# Reshaping a nanobody against the Spo0A C-terminal domain

The starting design is a 120-residue nanobody (VHH) that rests its CDR1 and CDR2 loops against a mostly helical target, the C-terminal domain of sporulation initiation factor Spo0A from Bacillota.

Target sequence: MIGLKKRDMKTILKAGAKARGLSLSEFRAEIQENIDNAVNSQDPAVQERFKKYFGNRIPTPEEYIYTITKKTKF

Starting nanobody: QVQLVESGGGMVQPGGSLRLSCAASGFPFLFYTMSWVRRAPGKGPEWVSVISAFLGTTSYADSVEGRFTISRDNAKNTLYLQMNSLKPEDTALYYCARTERRGGQRIDYWGQGTQVTVSS

Backbone model:
């Protein structure tokens, strides 16, 4: 596991919490809820998008926000 | 500051379709859960649909499920509502809304709304 990627992931999570006006723990919990809803979704489009980013693996909140943020920027 | 600008409303016959758009600016759109809310004549606001931040898991009011599709384009900071099989009871002013945290249930900003009228 690369320590620099883990540090970047935590930095992005912290920046997201600040942008949302939430504590880190509140924002992290919101991200976890988003992950759980996507994993349990019956919507094929949601499942396809989730699999595109994460395959069959369930990300941590840090991995989730990092991956989506990096792949959304153009 | 925070701006939400809806468009795409109009008059349509029953069974018709419309696509609403909401241009968002002044905040990091990717990080926010977004919703559509409507207000029919003489009624209070009715929650129509919500799409979560990031990947965009969706939920719909029973009255519109199967007919409406919410989506978001995070690169363009735009929220959409595709409305199919429209009925007269869908007549309302439709608002784009930004939700506060905790599952997207509390709205902190609304647009001005776009009118949808379904009538023969």
């Amino acid at each position: 596991m690369i320590g620099l990627k883990k540090r970047d992931m935590k930095t992005i999570l912290k920046a997201g919490a600040k942008a949302r006006g939430l504590s880190l723990s509140e924002f992290r919990a919101e991200i976890q809820e988003n992950i759980d809803n996507a994993v349990n979704s019956q919507d094929p489009a949601v499942q396809e998008r989730f699999k595109k980013y994460f395959g069959n693996r369930i990300p941590t909140p840090e991995e989730y926000i990092y991956t989506i943020t990096k792949k959304t920027k153009f | 500051q925070v701006q939400l600008v809806e468009s795409g409303g109009g008059m349509v016959q029953p069974g018709g379709s419309l696509r609403l758009s909401c241009a968002a600016s002044g905040f990091p759109f990717l990080f926010y859960t977004m919703s559509w809310v409507r207000r029919a004549p003489g009624k209070g606001p009715e929650w129509v649909s919500v799409i979560s931040a990031f990947l965009g898991t969706t939920s719909y009011a029973d009255s519109v499920e199967g007919r409406f599709t919410i989506s978001r384009d995070n690169a363009k900071n735009t929220l959409y509502l595709q409305m199919n099989s429209l009925k007269p009871e869908d007549t309302a002013l439709y608002y784009c809304a930004r939700t506060e945290r905790r599952g997207g249930q509390r709205i902190d900003y609304w647009g001005q709304g776009t009118q949808v009228t379904v009538s023969s």

Numbering runs sequentially along each chain and follows no antibody scheme. In CDR1, binder F31 and Y32 lie against target R20. In CDR2, binder F54 and L55 meet a hydrophobic patch around target Y64 and I68, while binder T57 sits by target N37 and A38.

All structures and outcomes here come from a computational model, and real binding may differ. Each mutant is built on, and compared with, the best design so far, called the template.

## R102Y

Binder R102, in CDR3, grazes target E26, E30 and E33. Carrying R102Y, the binder is predicted to bind less readily. The mutant cannot be placed with confidence, but a positive charge plausibly suits these glutamates better than a neutral ring.

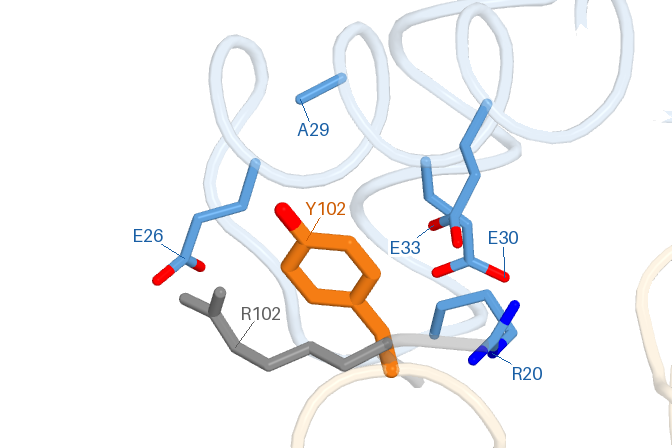
R102Y near target E26, E30 and E33, with the old side chain gray, the new one orange and target residues blue. In every panel, a dashed line is a polar contact in that particular model; the text counts only contacts that most of the models share.

## L30I and E100S

Binder L30 in CDR1 rests on target T72, and binder E100 in CDR3 brushes target R20. In predicted binding, the mutant is impaired. I30 reaches target T72 and F74, S100 still brushes R20, and binder T57 loses target N37. These shifts single out neither replacement as the cause.

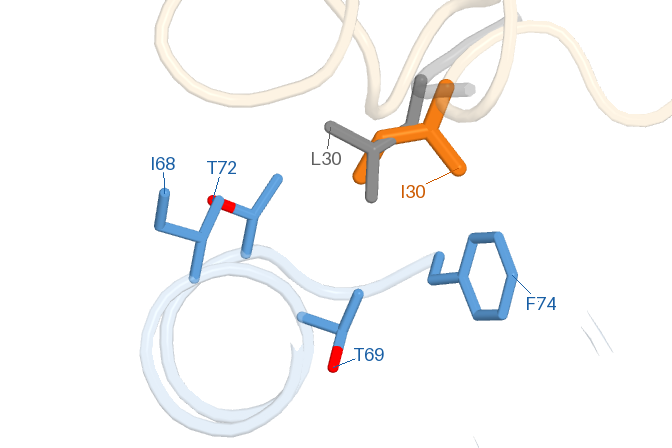
L30I beside target T69, T72 and F74.

## F54Y and R101E

Binder F54 nestles among target F27, I31, Y64, I65 and I68, while binder R101 in CDR3 skims target R20 and E30. If you make both replacements, predicted binding falls sharply. No reliable pose emerges. A hydroxyl in a greasy pocket could be responsible, as could a negative charge near target E30.

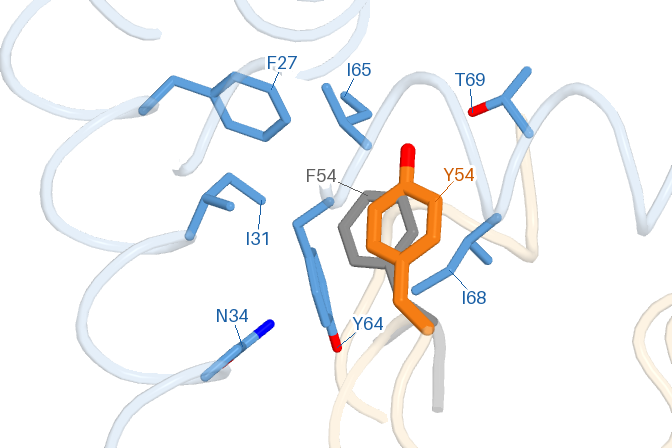
F54Y laid onto the earlier design's pose, among target F27, I31, Y64 and I68.

## F54L

Leucine replaces the binder's ring in that same pocket. With F54L in place, the binder is predicted to underperform the template. Its placement is uncertain. Leucine is hydrophobic too, so the pocket probably also selects for size and flatness.

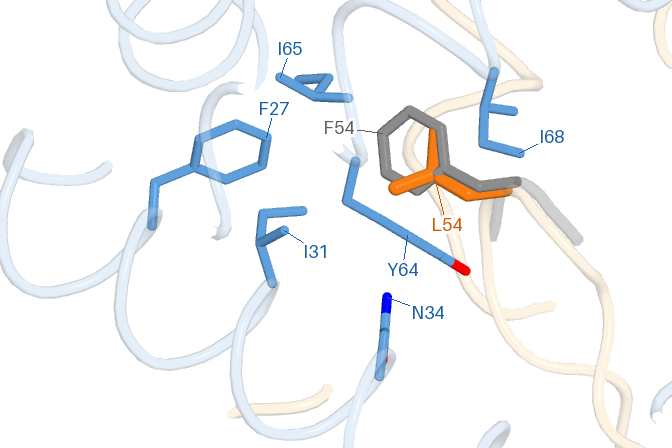
F54L among target F27, I31, Y64 and I68.

## T57N

Binder T57 lies against target N37, A38 and V46. When T57N is applied, modelled binding strengthens, and this mutant becomes the template. N57 gives up V46, keeps N37 and A38, and hydrogen bonds to the backbone of target N34. Its amide likely reaches a carbonyl that threonine's shorter polar arm misses.

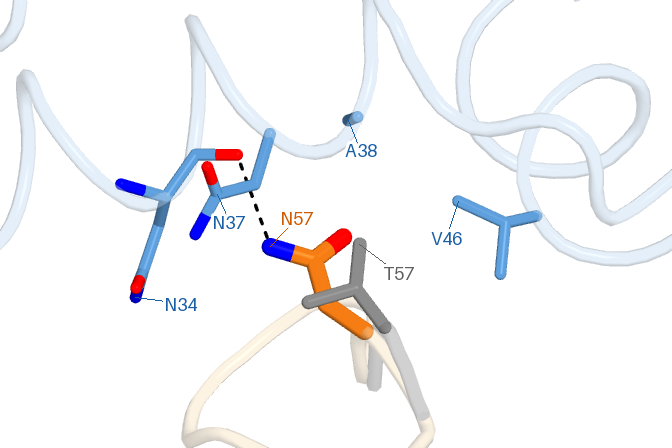
T57N beside target N34, N37, A38 and V46.

## P28T and N57D

Binder P28 in CDR1 just reaches target A19, and binder N57 bonds to the target's N34 backbone. Introducing P28T and N57D is expected to lower binding. T28 has no lasting contact, and D57 rests only on target V46. Aspartate cannot donate a hydrogen bond to a carbonyl, a likely cost, though P28T may contribute.

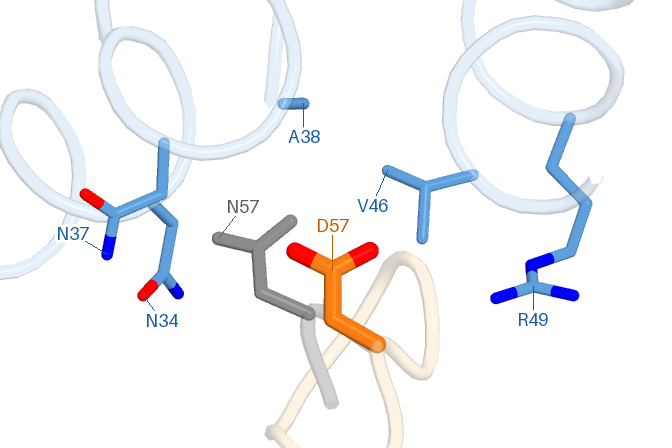
N57D near target N34, A38 and V46.

## S52K

Binder S52 in CDR2 lightly touches target N34. Given S52K, the binder is expected to engage the target less readily. K52 makes the same faint contact, but binder N57 loses its bond to N34. The long lysine may disturb that neighboring interaction.

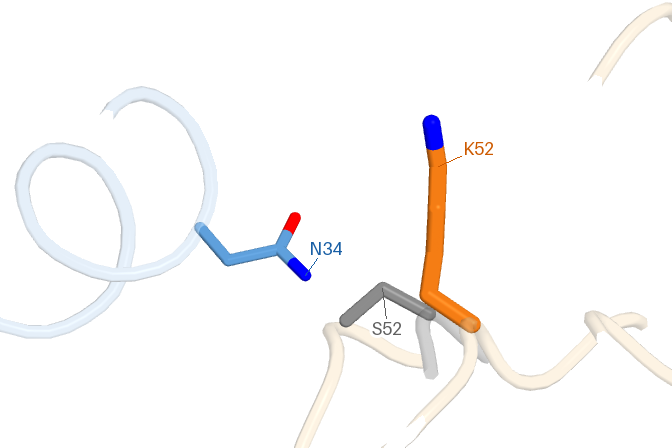
S52K beside target N34.

## N57L

Binder N57 bonds to target N34 and leans on N37 and A38. In predicted binding, the N57L mutant is severely impaired. It has no dependable pose. Leucine is close to asparagine in shape but lacks the amide, suggesting that filling the space is not enough.

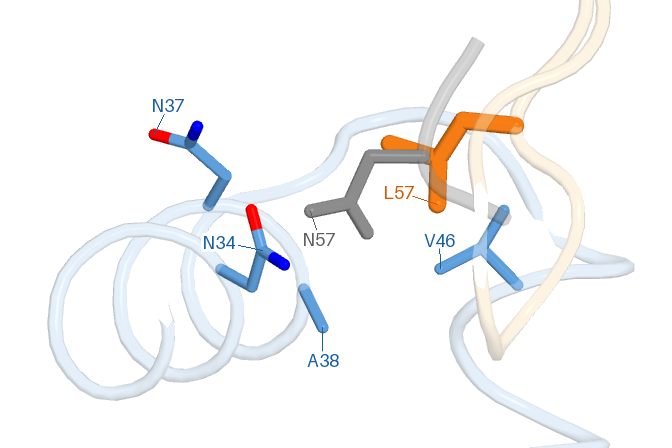
N57L near target N34, N37 and A38.

## L55T

Binder L55 contacts target F50, Y53, Y64 and I68, and its backbone bonds to target R49. If you make L55T, predicted binding drops steeply. The model finds no convincing placement. Threonine is probably too short and polar to cover this largely aromatic surface.

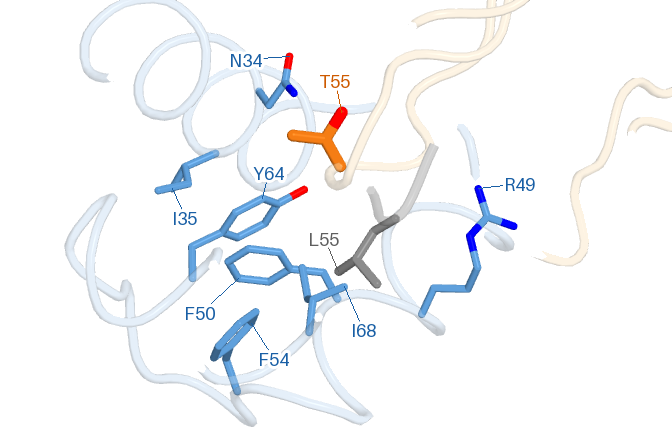
L55T laid onto the earlier design's pose, near target R49, F50, Y64 and I68.

## N57D and R101K

Binder N57 holds the target's N34 backbone, while binder R101 grazes target R20. With N57D and R101K in place, the binder is predicted to fall far short of the template. D57 again trades the hydrogen bond for target V46, and K101 only skims target R20, G21 and L22. The missing bond probably matters, but lysine's share cannot be separated.

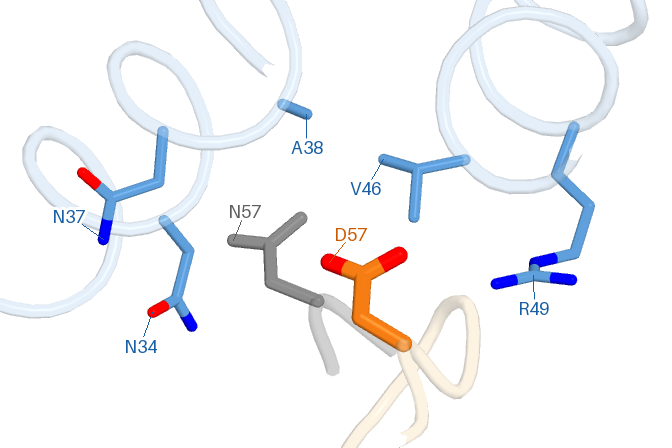
N57D beside target N34, V46 and R49.

## R101W

Binder R101, in marginal contact with target R20, is now replaced alone. When R101W is applied, modelled binding weakens greatly. The pose is unresolved, and so faint an original contact does not explain the loss. Arginine's charge or flexibility may matter here.

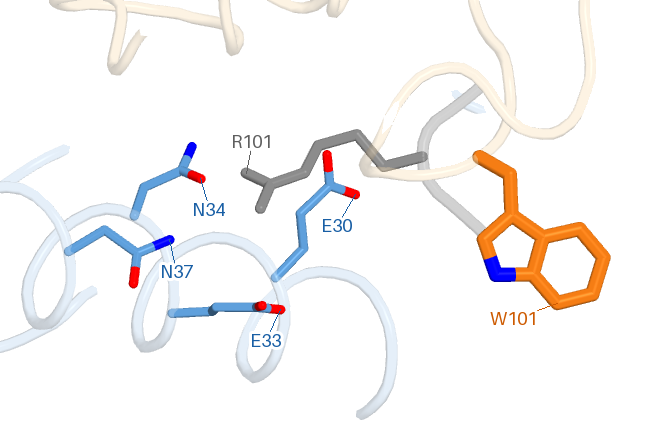
R101W with target E30, E33, N34 and N37.

## F54Y

This replacement adds just a hydroxyl to binder F54, in the pocket lined by target F27, I31, Y64, I65 and I68. Introducing F54Y is predicted to lower binding. Y54 stays in the pocket but exchanges target I68 for N34, perhaps because the hydroxyl draws the ring toward more polar surroundings.

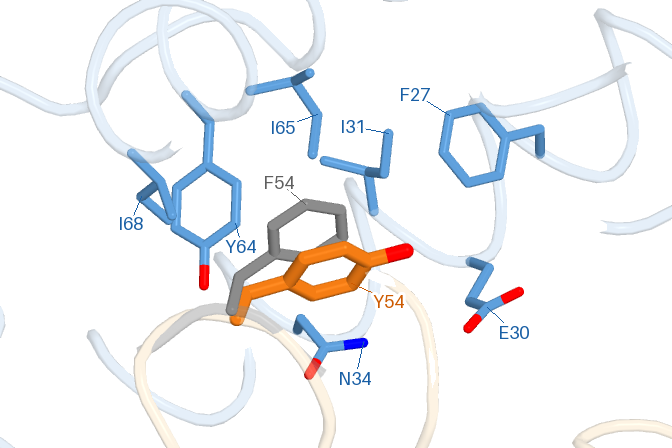
F54Y among target F27, I31, N34, Y64 and I68.

## F54I

Isoleucine now replaces binder F54 in the same hydrophobic pocket. Carrying F54I, the binder is predicted to bind far less readily. No trustworthy pose results. A side chain that branches next to the backbone is probably a poor substitute for a long, flat ring.

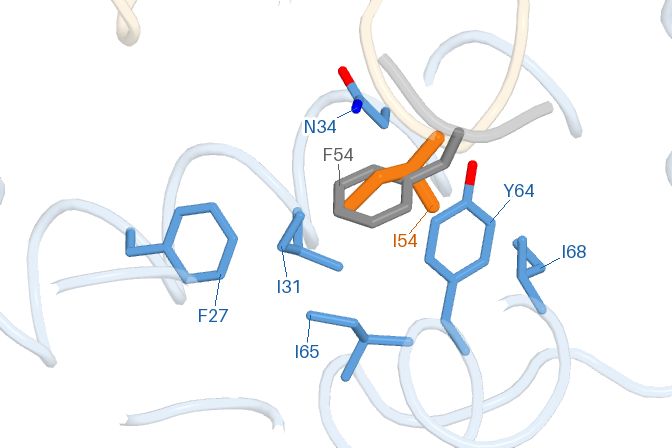
F54I laid onto the earlier design's pose, among target F27, I31, Y64 and I65.

## Y32D

Binder Y32 lies along target R20 and hydrogen bonds to the backbone of target A19. In predicted binding, the Y32D mutant is badly impaired. Its position on the target is uncertain. Although aspartate could in principle pair with arginine, R20 seems better served by a ring to lie against.

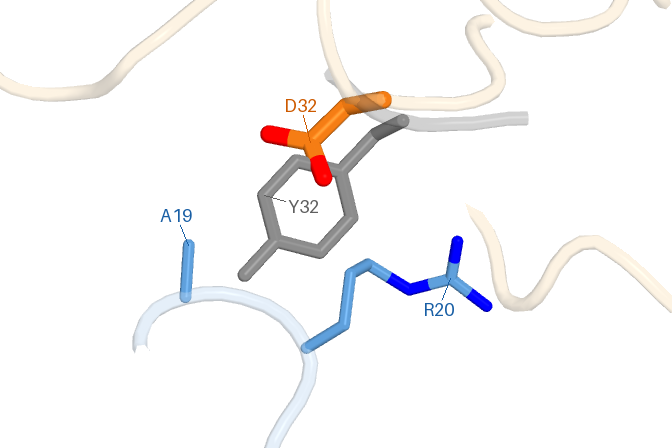
Y32D beside target A19 and R20.

## F54H and N57S

Binder F54 fills the hydrophobic pocket, and binder N57 bonds to target N34. If you make F54H and N57S, predicted binding goes down markedly. The model settles on no clear pose. Histidine may be too polar for the pocket, serine too short for the bond, or both.

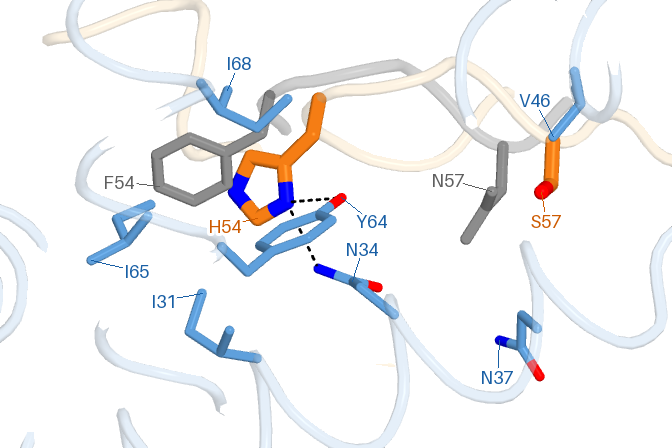
F54H and N57S near target I31, N34, N37 and Y64.

## G56I

Binder G56 in CDR2 has no side chain and bonds to target R49 through its backbone. With G56I in place, the binder is predicted to far outperform the template, and it becomes the new one.

I56 keeps the backbone bond and packs against target R49, F50, Y53, Y64 and I68, likely covering hydrophobic surface that glycine cannot. Its neighbors adjust: binder L55 cedes target F50 and Y64, binder N57 adds a bond to the target's A38 backbone, and binder T58 bonds to target R49. In CDR1, P28 settles onto target A19, while F31 leaves target I65.

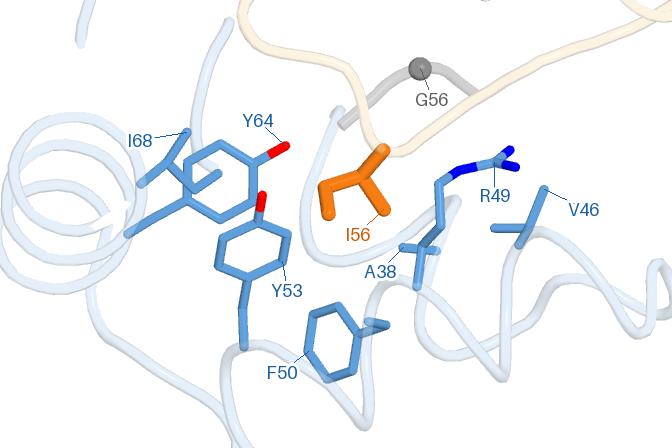
G56I among target R49, F50, Y53, Y64 and I68.

## L30I and Y32F

Binder L30 now only brushes target T69, while binder Y32 still bonds to target A19 and lies on R20. When L30I and Y32F are applied, modelled binding strengthens, and both join the template.

I30 grazes target T69 and T72. F32 loses the hydrogen bond but packs against target A19 and R20. Binder R101 gains bonds to the backbones of target K18 and A19, and its own backbone bonds to R20. Removing the hydroxyl may free A19 for R101, though neither replacement is tested alone.

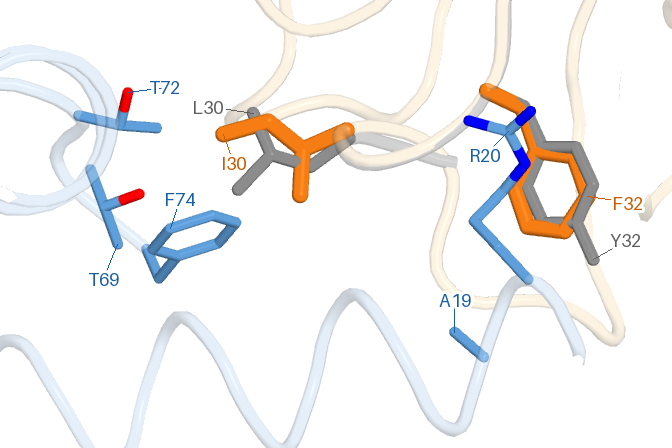
Y32F and L30I with target A19, R20, T69 and T72.

## N57D

Binder N57 now bonds to the backbones of target N34 and A38. Introducing N57D alone is expected to lower binding greatly. D57 merely skims target N34, N37, A38 and V46. New contacts from binder I30 to target T69 and F74, and from binder F31 to F74, do not compensate. Aspartate has nearly asparagine's shape, which points to the lost donor or the added charge.

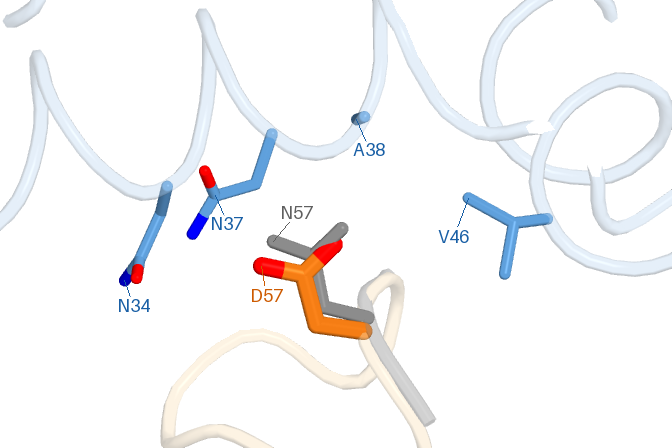
N57D beside target N34, N37, A38 and V46.

## N57R

Arginine replaces binder N57, the partner of target N34 and A38. Given N57R, the binder is predicted to bind much less readily. R57 finds no stable contact. Binder F54 and I56 both lose target I68, and I56 also loses target Y53, although binder I30, F31 and F54 gain target T69, I65 and E30, respectively. Arginine can donate hydrogen bonds but is probably too long for this site.

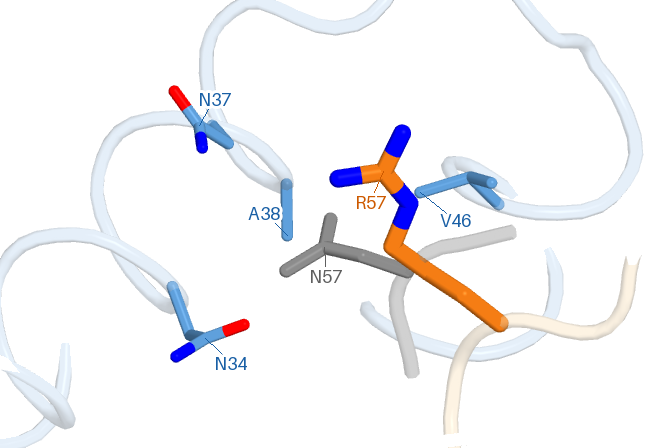
N57R near target N34, N37 and A38.

## The final design

The best design carries L30I, Y32F, G56I and T57N. It is predicted to bind far better than the starting nanobody, and its interface is modelled with confidence.

Final nanobody: QVQLVESGGGMVQPGGSLRLSCAASGFPFIFFTMSWVRRAPGKGPEWVSVISAFLINTSYADSVEGRFTISRDNAKNTLYLQMNSLKPEDTALYYCARTERRGGQRIDYWGQGTQVTVSS

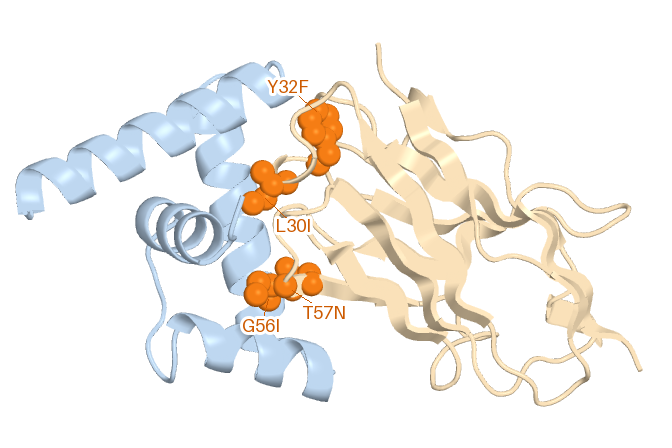
The whole final complex, with the target pale blue, the binder pale orange and side chains that differ from the start as orange spheres.

## What this target wants from a binder

The predictions favor a hydrophobic CDR2 core with a polar edge. Binder F54 fills the pocket of target F27, I31, Y64, I65 and I68. Binder L55 and I56 cover the adjoining surface around target Y53 and I68, while their backbones and binder T58 bond to target R49. At binder position 57, asparagine fares best, apparently as a neutral donor of suitable length for the target's N34 and A38 backbones.

At a second patch, around target A19 and R20, the favored design has aromatic rings at binder positions 31 and 32, supported by P28. It also keeps the CDR3 arginines: R101 bonds to the target's K18 and A19 backbones, and R102 bonds to the backbone of target G21 and forms a salt bridge with target E26.

On the binder, the predictions argue against aliphatic or more polar replacements at 54, a small polar residue at 55, charged or purely hydrophobic side chains at 57, aspartate at 32, lysine at 52, and aromatic rings in place of R101 or R102.